# Designing an Antibody Fv Against Crayfish Regucalcin

The target was regucalcin from the crayfish Cherax quadricarinatus, possibly a single domain of it. The site lay on strands spanning roughly Gln22 to Ala38, flanked by loops around Phe19 and Leu86. Every structure and outcome here is a computational prediction, and none comes from an assay.

Target sequence: MPDGMTIDIDGNLWVACFFGRQVICVDPKEAKVIRKIAIPSKNVTSVCWGGKDYSTLYVTSGALMTTPEERAAYPSSGGTFAVTGLGTKGTPPVNYKVNLDKLK

Starting antibody Fv: VH: QVQLQQSGAELVRPGTSVKISCKASGYTFTYYFLGWVKQRPGHGLEWIGDILVTYGFINYNEKFKGKATLTADTSSSTAYMQLSSLTSEDSAVYFCATEMGVEIYWGQGTTLTVSS VL: DIQMTQSSSSFSVSLGDRTTITCKASEDISTFLAWFQQKPGNAPRLLISGASSLATGVPSRFSGSGSGKDYTLSITSLQTEDVATYYCQQYYRLPYTFGGGTKLEIK

In silico complex, binder last:
């Protein structure tokens, strides 16, 4: 399960802004925001890459502690959003052979 | 109600500095980017930069690095933009705006006139 | 930086007519494009985000389309309150950049 961030093939970080209704893309070398993706949900909880060729950013959201007004404004809160067209992608999962002898 | 209230018009001399304020109300100030836009007649709109307080990001358009300095005071929910070494090219209307997901809310604008 | 070009700086259109305003990006912006309306003395107003998504409270006579580098704003049944300057803006990546604006007048 992804936490609050993931990385793309260019080495940039994609960060779920729990409060802020967005995901941001950060260049970690310069510590600067290079992209912002609006997410129509009160809470934005996690991000991960998936889909064919890992070019879809899946964004999960929360509805915890939302008011009736917030739920009326953001009816997709608690759902998962698929973001395409980002011009980048994640990497396939790395298949490692875990060697228990090395965990001494 | 989301509101952004900017400080009033400024008439200043070249070579000085000015600090424009943008006071936010009706939402949690620290959660959202608050940005600044310059508008000169005949030059359209130019994004200057923005600030996201919760995560400590301050982003500048390279064109405005050294000209603009963005700060925020969380206790008063107020963002500031300082413009330094003013020239006539800095005469413009300056807007603050906040990005709240897909929604954008704007201040009323602050007119800066730099005149010798 | 991504350059945004609006080829027409101004034009006049009759009431009730349809008009389109074009915007071209210097590179593919994958529908990360917004349209703003600005009347004299006011802040810009968001009309459309995501190239085609109408913002809250915007009349349905406004619509947007496009992909890649080429985008359009359409206004059907033009009204007097539509007299304004219209700006496109890319938000694909920072720095955000705007087109030069298209001023719409009614004959």
């Amino acid at each position: 399960m992804p936490d609050g961030m993931t990385i793309d093939i260019d080495g940039n970080l994609w960060v779920a802004c729990f409060f802020g209704r967005q995901v941001i893309c950060v260049d970690p070398k310069e510590a600067k925001v290079i992209r912002k993706i609006a997410i129509p949900s009160k809470n934005v909880t996690s991000v991960c890459w998936g889909g064919k060729d890992y070019s879809t950013l899946y964004v999960t959201s929360g509805a915890l502690m939302t008011t009736p007004e917030e739920r009326a404004a953001y009816p997709s809160s608690g759902g998962t959003f698929a973001v395409t067209g980002l011009g980048t992608k994640g990497t396939p999962p790395v298949n490692y052979k875990v060697n228990l002898d090395k965990l001494k | 109600q989301v509101q952004l209230q900017q400080s009033g018009a400024e008439l200043v001399r070249p070579g000085t500095s000015v600090k424009i304020s943008c006071k936010a109300s009706g939402y949690t100030f620290t959660y959202y980017f608050l940005g600044w836009v310059k508008q000169r007649p005949g030059h359209g709109l130019e994004w200057i930069g923005d600030i996201l307080v919760t995560y400590g990001f301050i982003n500048y358009n390279e064109k405005f690095k050294g000209k603009a300095t963005l700060t925020a005071d969380t206790s008063s929910s107020t963002a500031y933009m300082q413009l330094s070494s003013l020239t006539s090219e800095d005469s413009a209307v300056y807007f603050c705006a906040t990005e709240m997901g897909v929604e954008i809310y704007w201040g009323q604008g602050t007119t800066l006139t730099v005149s010798s | 930086d991504i350059q945004m070009t609006q080829s027409s700086s101004s034009f006049s259109v009759s009431l009730g007519d349809r008009t389109t305003i074009t915007c071209k990006a210097s590179e593919d912006i994958s529908t990360f494009l917004a349209w703003f309306q600005q009347k004299p003395g006011n802040a810009p107003r968001l009309l459309i985000s995501g190239a085609s998504s109408l913002a809250t409270g915007v009349p349905s006579r406004f619509s947007g389309s496009g992909s890649g580098k080429d985008y359009t704003l359409s206004i059907t049944s033009l009204q007097t309150e539509d007299v304004a300057t219209y700006y496109c803006q890319q938000y694909y990546r920072l720095p955000y950049t705007f087109g030069g604006g298209t001023k719409l007048e009614i004959k």

Binder residues carry H: or L: for the heavy or light chain, and target residues have no prefix. Numbering is sequential along each chain and follows no antibody convention. Each round edited the template, meaning the best design so far.

## The rim of the interface

Round 1 tried H:Val53→Leu + H:Val102→Ile + L:Ala55→Gln. Swapped into the starting design, these edits boosted predicted binding, and the variant became the template. H:53 and L:55 made no lasting contact before or after, and H:102, in CDR-H3, still only grazed Ala38. The contacts did not explain the gain.

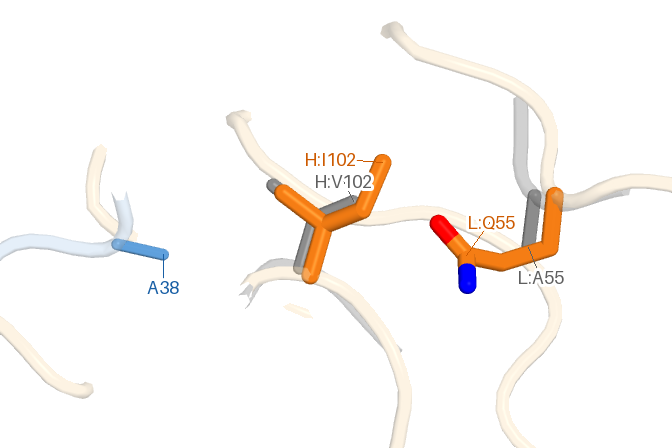
H:Val102→Ile and L:Ala55→Gln are shown with target Ala38, old side chains in gray, new ones in orange and the target in blue. Only one of the repeated predictions is pictured each time, with dashes for its possible hydrogen bonds; the description keeps to bonds found in a majority of the models.

Round 2 tested H:Tyr31→Asp + L:Tyr92→His. The variant's affinity probably sank far below the template's, and no reliable pose emerged. H:Tyr31 in CDR-H1 had packed against Phe19, an unpromising neighbor for a carboxylate. L:Tyr92 in CDR-L3 had rested on Arg35 and Leu86 and hydrogen-bonded to both. Either edit could have been responsible.

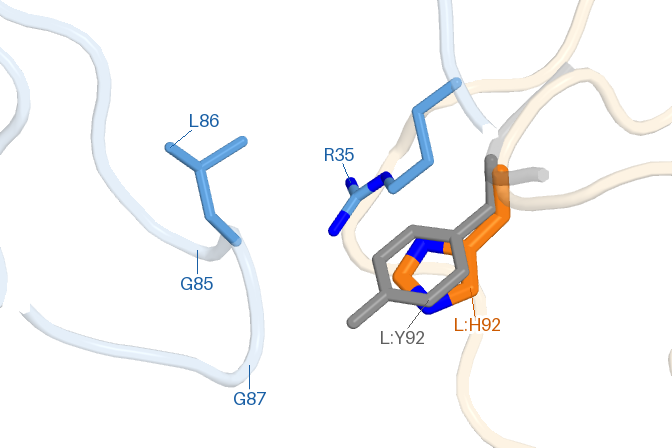
L:Tyr92→His is overlaid on the template's pose beside Arg35, Gly85, Leu86 and Gly87.

## Lys36 and the neighboring strands

As for H:Ile102→Phe + L:Tyr96→Trp in round 3, the binder was predicted to bind worse. H:Phe102 reached farther than isoleucine, packing on Ala38 and Pro40. L:Trp96, in CDR-L3, still lay against Lys36 but lost the tyrosine's hydrogen bond to it, which may have outweighed the extra packing.

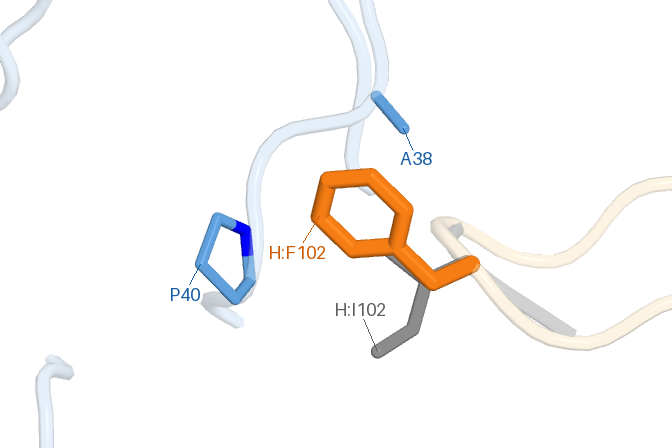
H:Ile102→Phe is shown with Ala38 and Pro40.

The H:Glu99→Asp + L:Arg93→Met variant of round 4, set against the template, was a weaker binder in the model. H:Glu99 in CDR-H3 had formed a salt bridge with Lys36. Aspartate, one carbon shorter, kept the charge but lost the contact, and the L:Tyr96 hydrogen bond to Lys36 also disappeared. L:Met93 packed on Arg35 as arginine had, so poorer pairing with Lys36 was the likelier cause, despite a new bond from the H:Met100 backbone to Arg21.

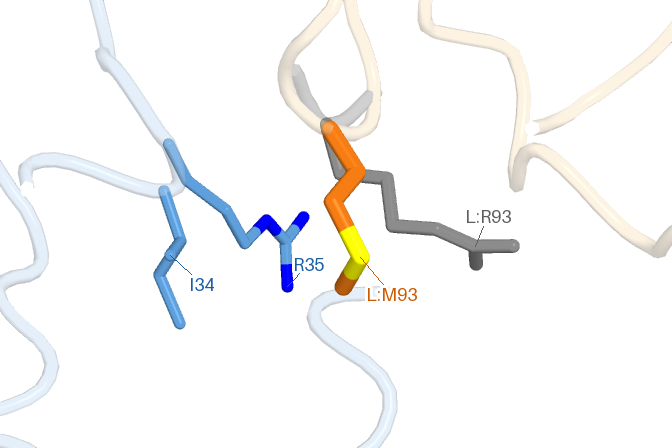
L:Arg93→Met is shown with Ile34 and Arg35.

Round 5 brought H:Tyr31→Phe + H:Glu99→His, and predicted binding worsened sharply, leaving no dependable pose. Phenylalanine retained a ring that could meet Phe19, whereas histidine could not supply the negative charge paired with Lys36. Chemistry therefore pointed to H:99, although the edits were not separated.

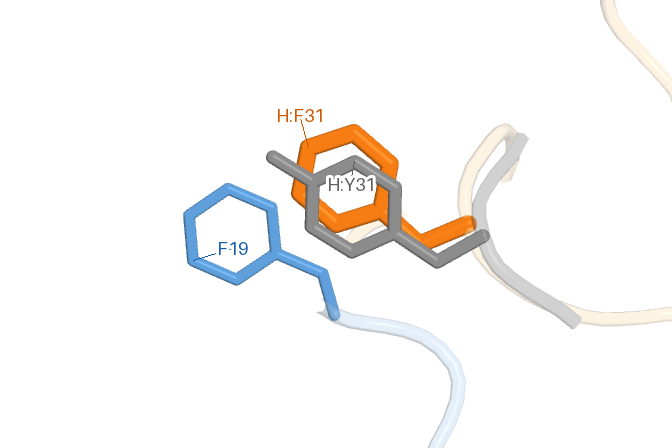
H:Tyr31→Phe is placed on the template's pose next to Phe19.

Introduced in round 6, H:Phe33→Trp + H:Glu99→Leu severely impaired modelled binding, and the complex could not be placed with confidence. H:Phe33 in CDR-H1 had fitted against Gln22, Ile24, Val33 and Lys36, where a larger ring might be crowded. Leucine meanwhile removed the acid at H:99. Every variant that replaced this glutamate fared worse, though each carried a second edit.

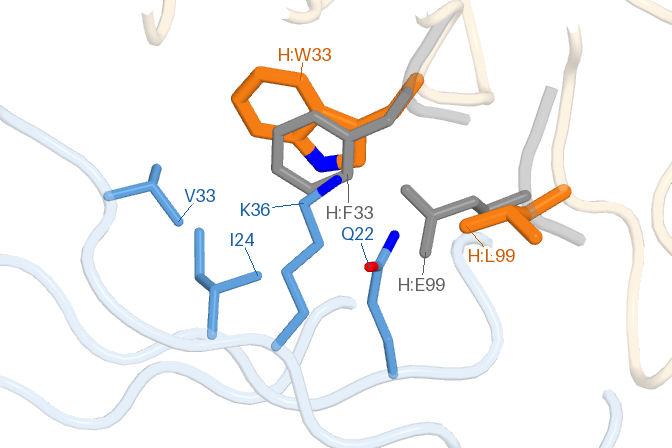
H:Phe33→Trp + H:Glu99→Leu is superimposed on the template's pose with Gln22, Ile24, Val33 and Lys36.

With H:Phe57→Leu + L:Tyr96→Asn in round 7, affinity probably fell below the template's. H:Phe57 in CDR-H2 had covered a hydrophobic patch of Ile24, Val26, Ala31 and Val33, of which leucine reached only Val33. L:Asn96 scarcely met Lys36, and neighboring contacts with Val33 and Arg35 were lost too. Both smaller side chains appeared to leave useful surface uncovered.

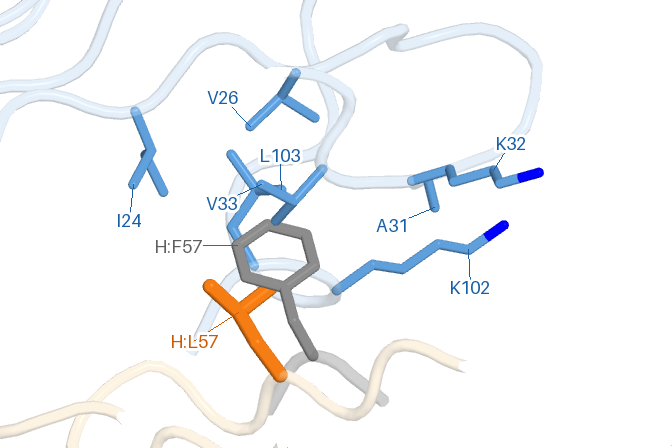
H:Phe57→Leu is shown with target Ile24, Val26, Ala31, Lys32, Val33, Lys102 and Leu103.

## The light-chain loops and CDR-H3

As for L:Ser30→Asn + L:Tyr92→Lys in round 8, the binder was expected to bind about as well as before, and the template was kept. L:Asn30, in CDR-L1, preserved the hydrogen bond to the Gly85 backbone. L:Lys92 kept its backbone bond to Arg35 but gave up the ring's packing and the bond to Leu86. The tyrosine thus seemed dispensable in this pairing.

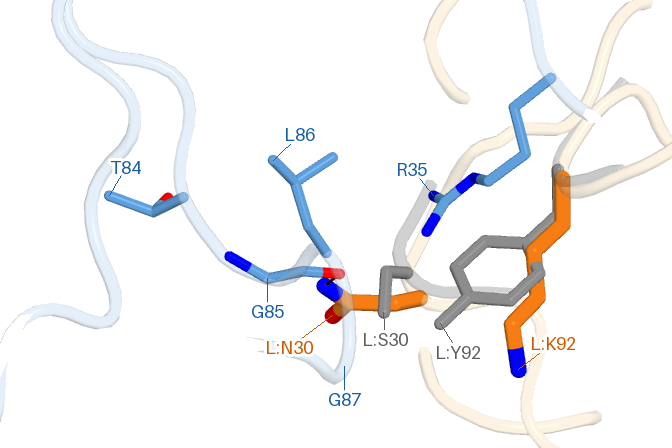
L:Ser30→Asn + L:Tyr92→Lys is shown with Arg35, Thr84, Gly85, Leu86 and Gly87.

Round 9's H:Ile102→Phe + L:Tyr96→Glu variant was a predicted equivalent of the template and was not adopted. H:Phe102 again packed on Ala38 and Pro40, and L:Glu96 formed a salt bridge with Lys36. H:Glu103 also paired with Arg21, while L:Arg93 and L:Leu94 lost some packing. Since round 3 shared H:Phe102, the comparison favored glutamate over tryptophan at L:96, plausibly because it gave the lysine a polar partner.

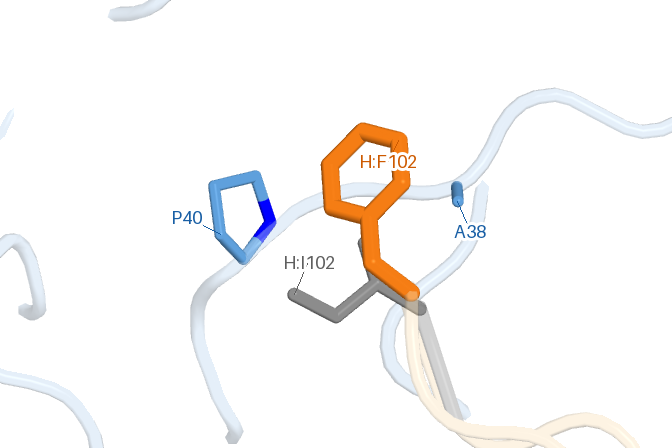
H:Ile102→Phe is drawn beside Ala38 and Pro40.

## CDR-H1 and the edges of the site

In round 10 the edits were H:Tyr31→Leu + L:Ser30→Gly, and predicted binding worsened. Leucine still packed on Phe19, though perhaps less well than a flat ring. Glycine lost the contact with Gly85, L:Arg93 left Arg35, and framework H:Lys65 came near the like-charged Lys32. This round alone could not apportion the loss.

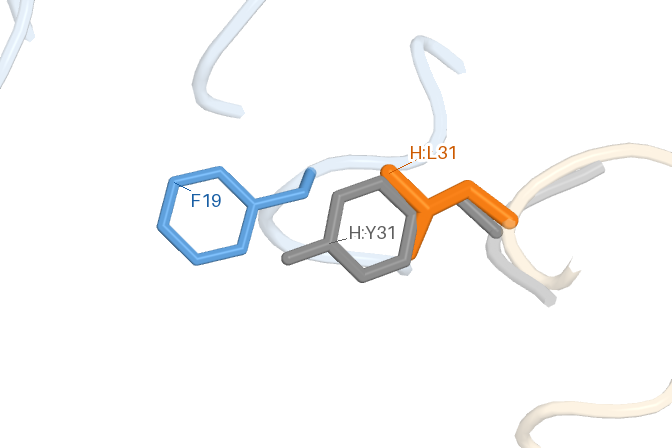
H:Tyr31→Leu is shown with Phe19.

Swapped in for round 11, H:Tyr31→Ala + H:Glu103→Asn + L:Leu94→Ser impaired computed binding. Alanine merely brushed Phe19, Gly20 and Gln22. L:Ser94, in CDR-L3, kept its backbone hydrogen bond and packing with Ile34 but lost leucine's contacts with Val33 and Lys36, and L:Tyr96 no longer bonded to Lys36. H:Glu103 had only skimmed Arg21 and Tyr74 in this template, so it had little to lose.

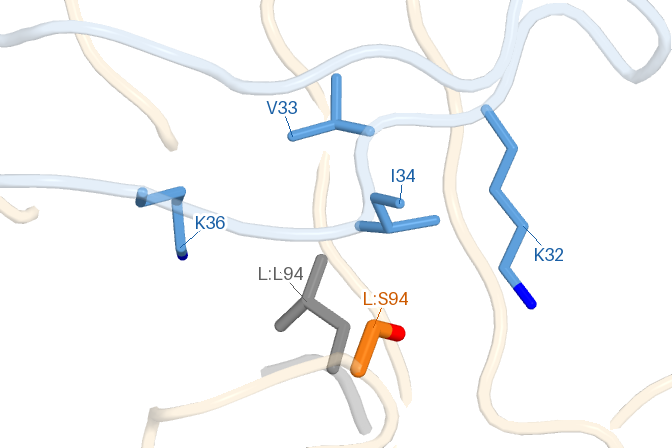
L:Leu94→Ser is shown with Lys32, Val33, Ile34 and Lys36.

Round 12 paired H:Tyr55→Ile + L:Arg93→Glu. Affinity probably dropped far below the template's, with no trustworthy pose. H:Tyr55 in CDR-H2 had packed on Pro2 and Cys17, which a shorter, branched side chain might not reach. An acid near Arg35 might have seemed attractive, but charge matching did not rescue this pair.

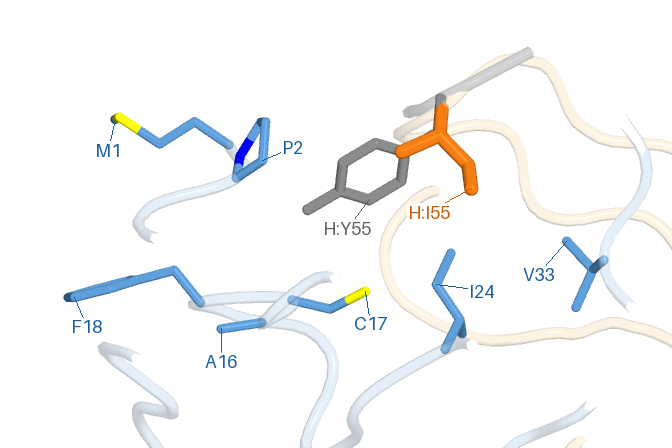
H:Tyr55→Ile is laid onto the template's pose with Met1, Pro2, Ala16, Cys17, Phe18, Ile24 and Val33.

As for H:Tyr31→Ala + L:Leu94→Ser in round 13, the binder was predicted to bind worse. Contacts at both positions changed as in round 11, although H:Glu103 remained. These two truncations were therefore enough to cause a loss, probably by removing cover from Phe19, Val33 and Lys36.

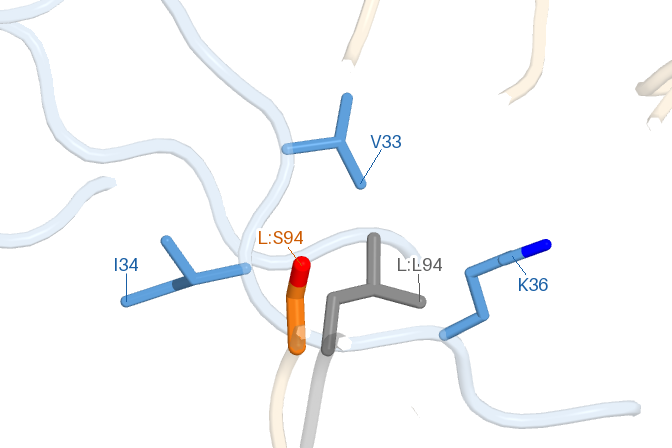
L:Leu94→Ser is drawn beside Val33, Ile34 and Lys36.

## CDR-H2 and the Phe19 loop

The H:Leu52→Phe + H:Thr54→Ile variant of round 14, set against the template, was a stronger predicted binder and replaced it. H:Leu52 had only grazed Ile24, and H:Thr54 had made no lasting contact. Now H:Phe52 packed on Cys17 and Gly20, and H:Ile54 on Phe19. H:Tyr55 gained hydrogen bonds to the backbone of Phe18 and Phe19, and H:Tyr31 gained a backbone bond with Gly20.

Larger nonpolar side chains apparently seated the heavy chain more snugly on this loop. That seemed to outweigh the loss of H:Tyr32's bond to Phe19 and some packing on Ala31 and Val33.

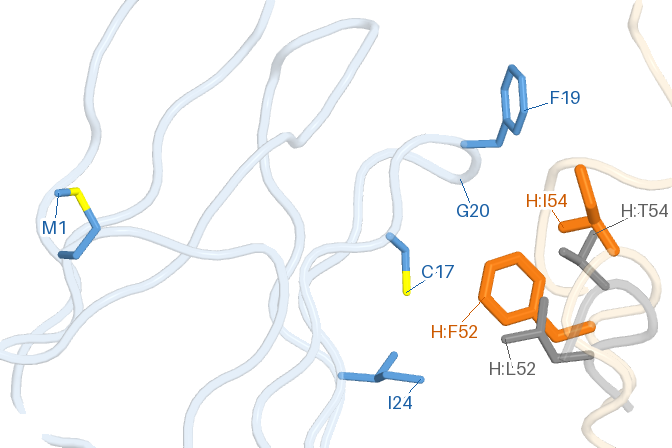
H:Leu52→Phe + H:Thr54→Ile is shown with Met1, Cys17, Phe19, Gly20 and Ile24.

Round 15 examined H:Tyr55→Leu + L:Arg93→Ala, and predicted binding worsened greatly, without a credible pose. Leucine had no hydroxyl to bond with the Phe18 and Phe19 backbone, and alanine offered little to pack on Arg35. Other variants had lost the L:93 contact and held level, so suspicion fell mainly on H:55, as in round 12.

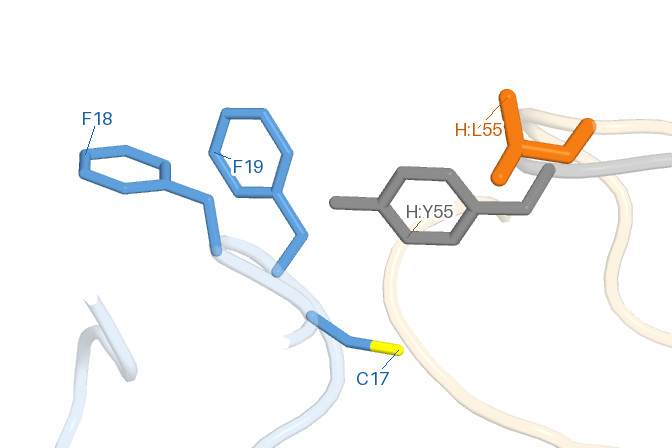
H:Tyr55→Leu is overlaid on the template's pose with Cys17, Phe18 and Phe19.

Put into the template in round 16, H:Phe52→Arg + L:Tyr92→Met badly impaired modelled binding, and no pose was convincing. Arginine brought a charge where a ring had packed on Cys17 and Gly20, while methionine replaced the ring on Arg35 and Leu86. Round 8 had tolerated a nonaromatic L:92, making H:52 the likelier, though unproven, cause.

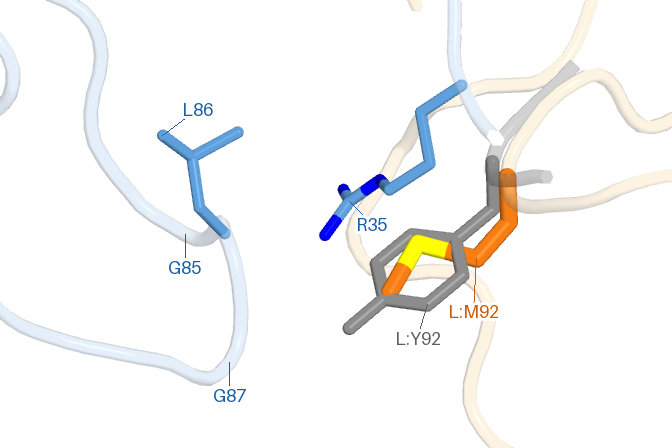
L:Tyr92→Met is placed on the template's pose with Arg35, Gly85, Leu86 and Gly87.

## CDR-L1 and CDR-L3

With L:Ser30→Gly + L:Tyr91→His in round 17, affinity probably rose above the template's, and both edits were kept. Glycine again gave up the Gly85 contact, and histidine, like tyrosine, only brushed Lys36. The contacts offered no explanation. The Gly85 bond was evidently not essential, which hinted that round 10 had suffered more from its H:31 edit.

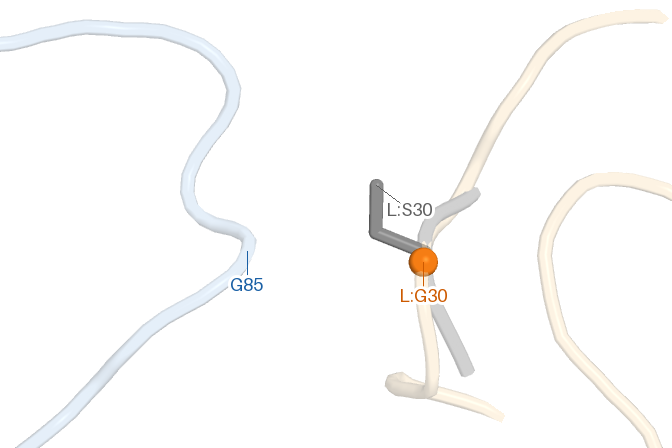
L:Ser30→Gly is shown with Gly85.

## What the target wants from a binder

The best design combined the edits of rounds 1, 14 and 17. It was predicted to bind far better than the start, with a confidently modelled interface.

Final antibody Fv: VH: QVQLQQSGAELVRPGTSVKISCKASGYTFTYYFLGWVKQRPGHGLEWIGDIFLIYGFINYNEKFKGKATLTADTSSSTAYMQLSSLTSEDSAVYFCATEMGIEIYWGQGTTLTVSS VL: DIQMTQSSSSFSVSLGDRTTITCKASEDIGTFLAWFQQKPGNAPRLLISGASSLQTGVPSRFSGSGSGKDYTLSITSLQTEDVATYYCQQHYRLPYTFGGGTKLEIK

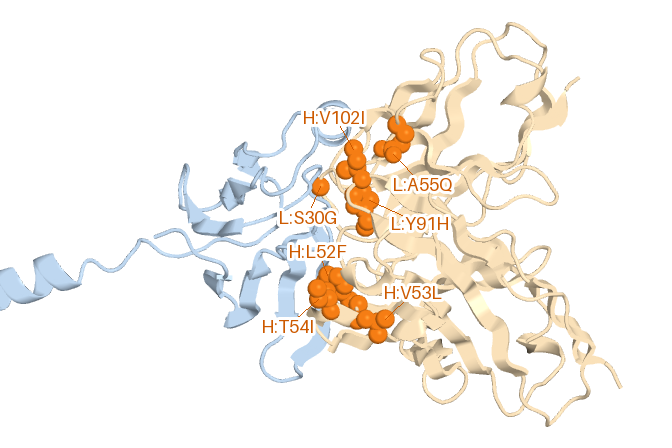
The final complex shows the target in pale blue, the binder in pale orange and side chains that differ from the start as orange spheres.

The predictions favored surrounding Lys36 with acids and polar partners: H:Asp50, a full-length glutamate at H:99, and tyrosine at L:96, with glutamate a possible substitute there. On the Phe19 loop they favored H:Tyr31, H:Phe52 and H:Ile54 for packing, and H:Tyr55 for hydrogen bonds to the backbone. The hydrophobic strand surface around Ile24 and Val33 suited H:Phe33, H:Phe57 and L:Leu94, while backbone bonds from L:92 and L:94 held Arg35 and Ile34.

The predictions disfavored shortening or neutralizing H:99, shrinking the side chains over hydrophobic patches, placing charges at H:31 or H:52, and making H:55 aliphatic. L:30 and H:102 appeared more forgiving. Because edits always came in groups, these preferences for individual positions remained inferences.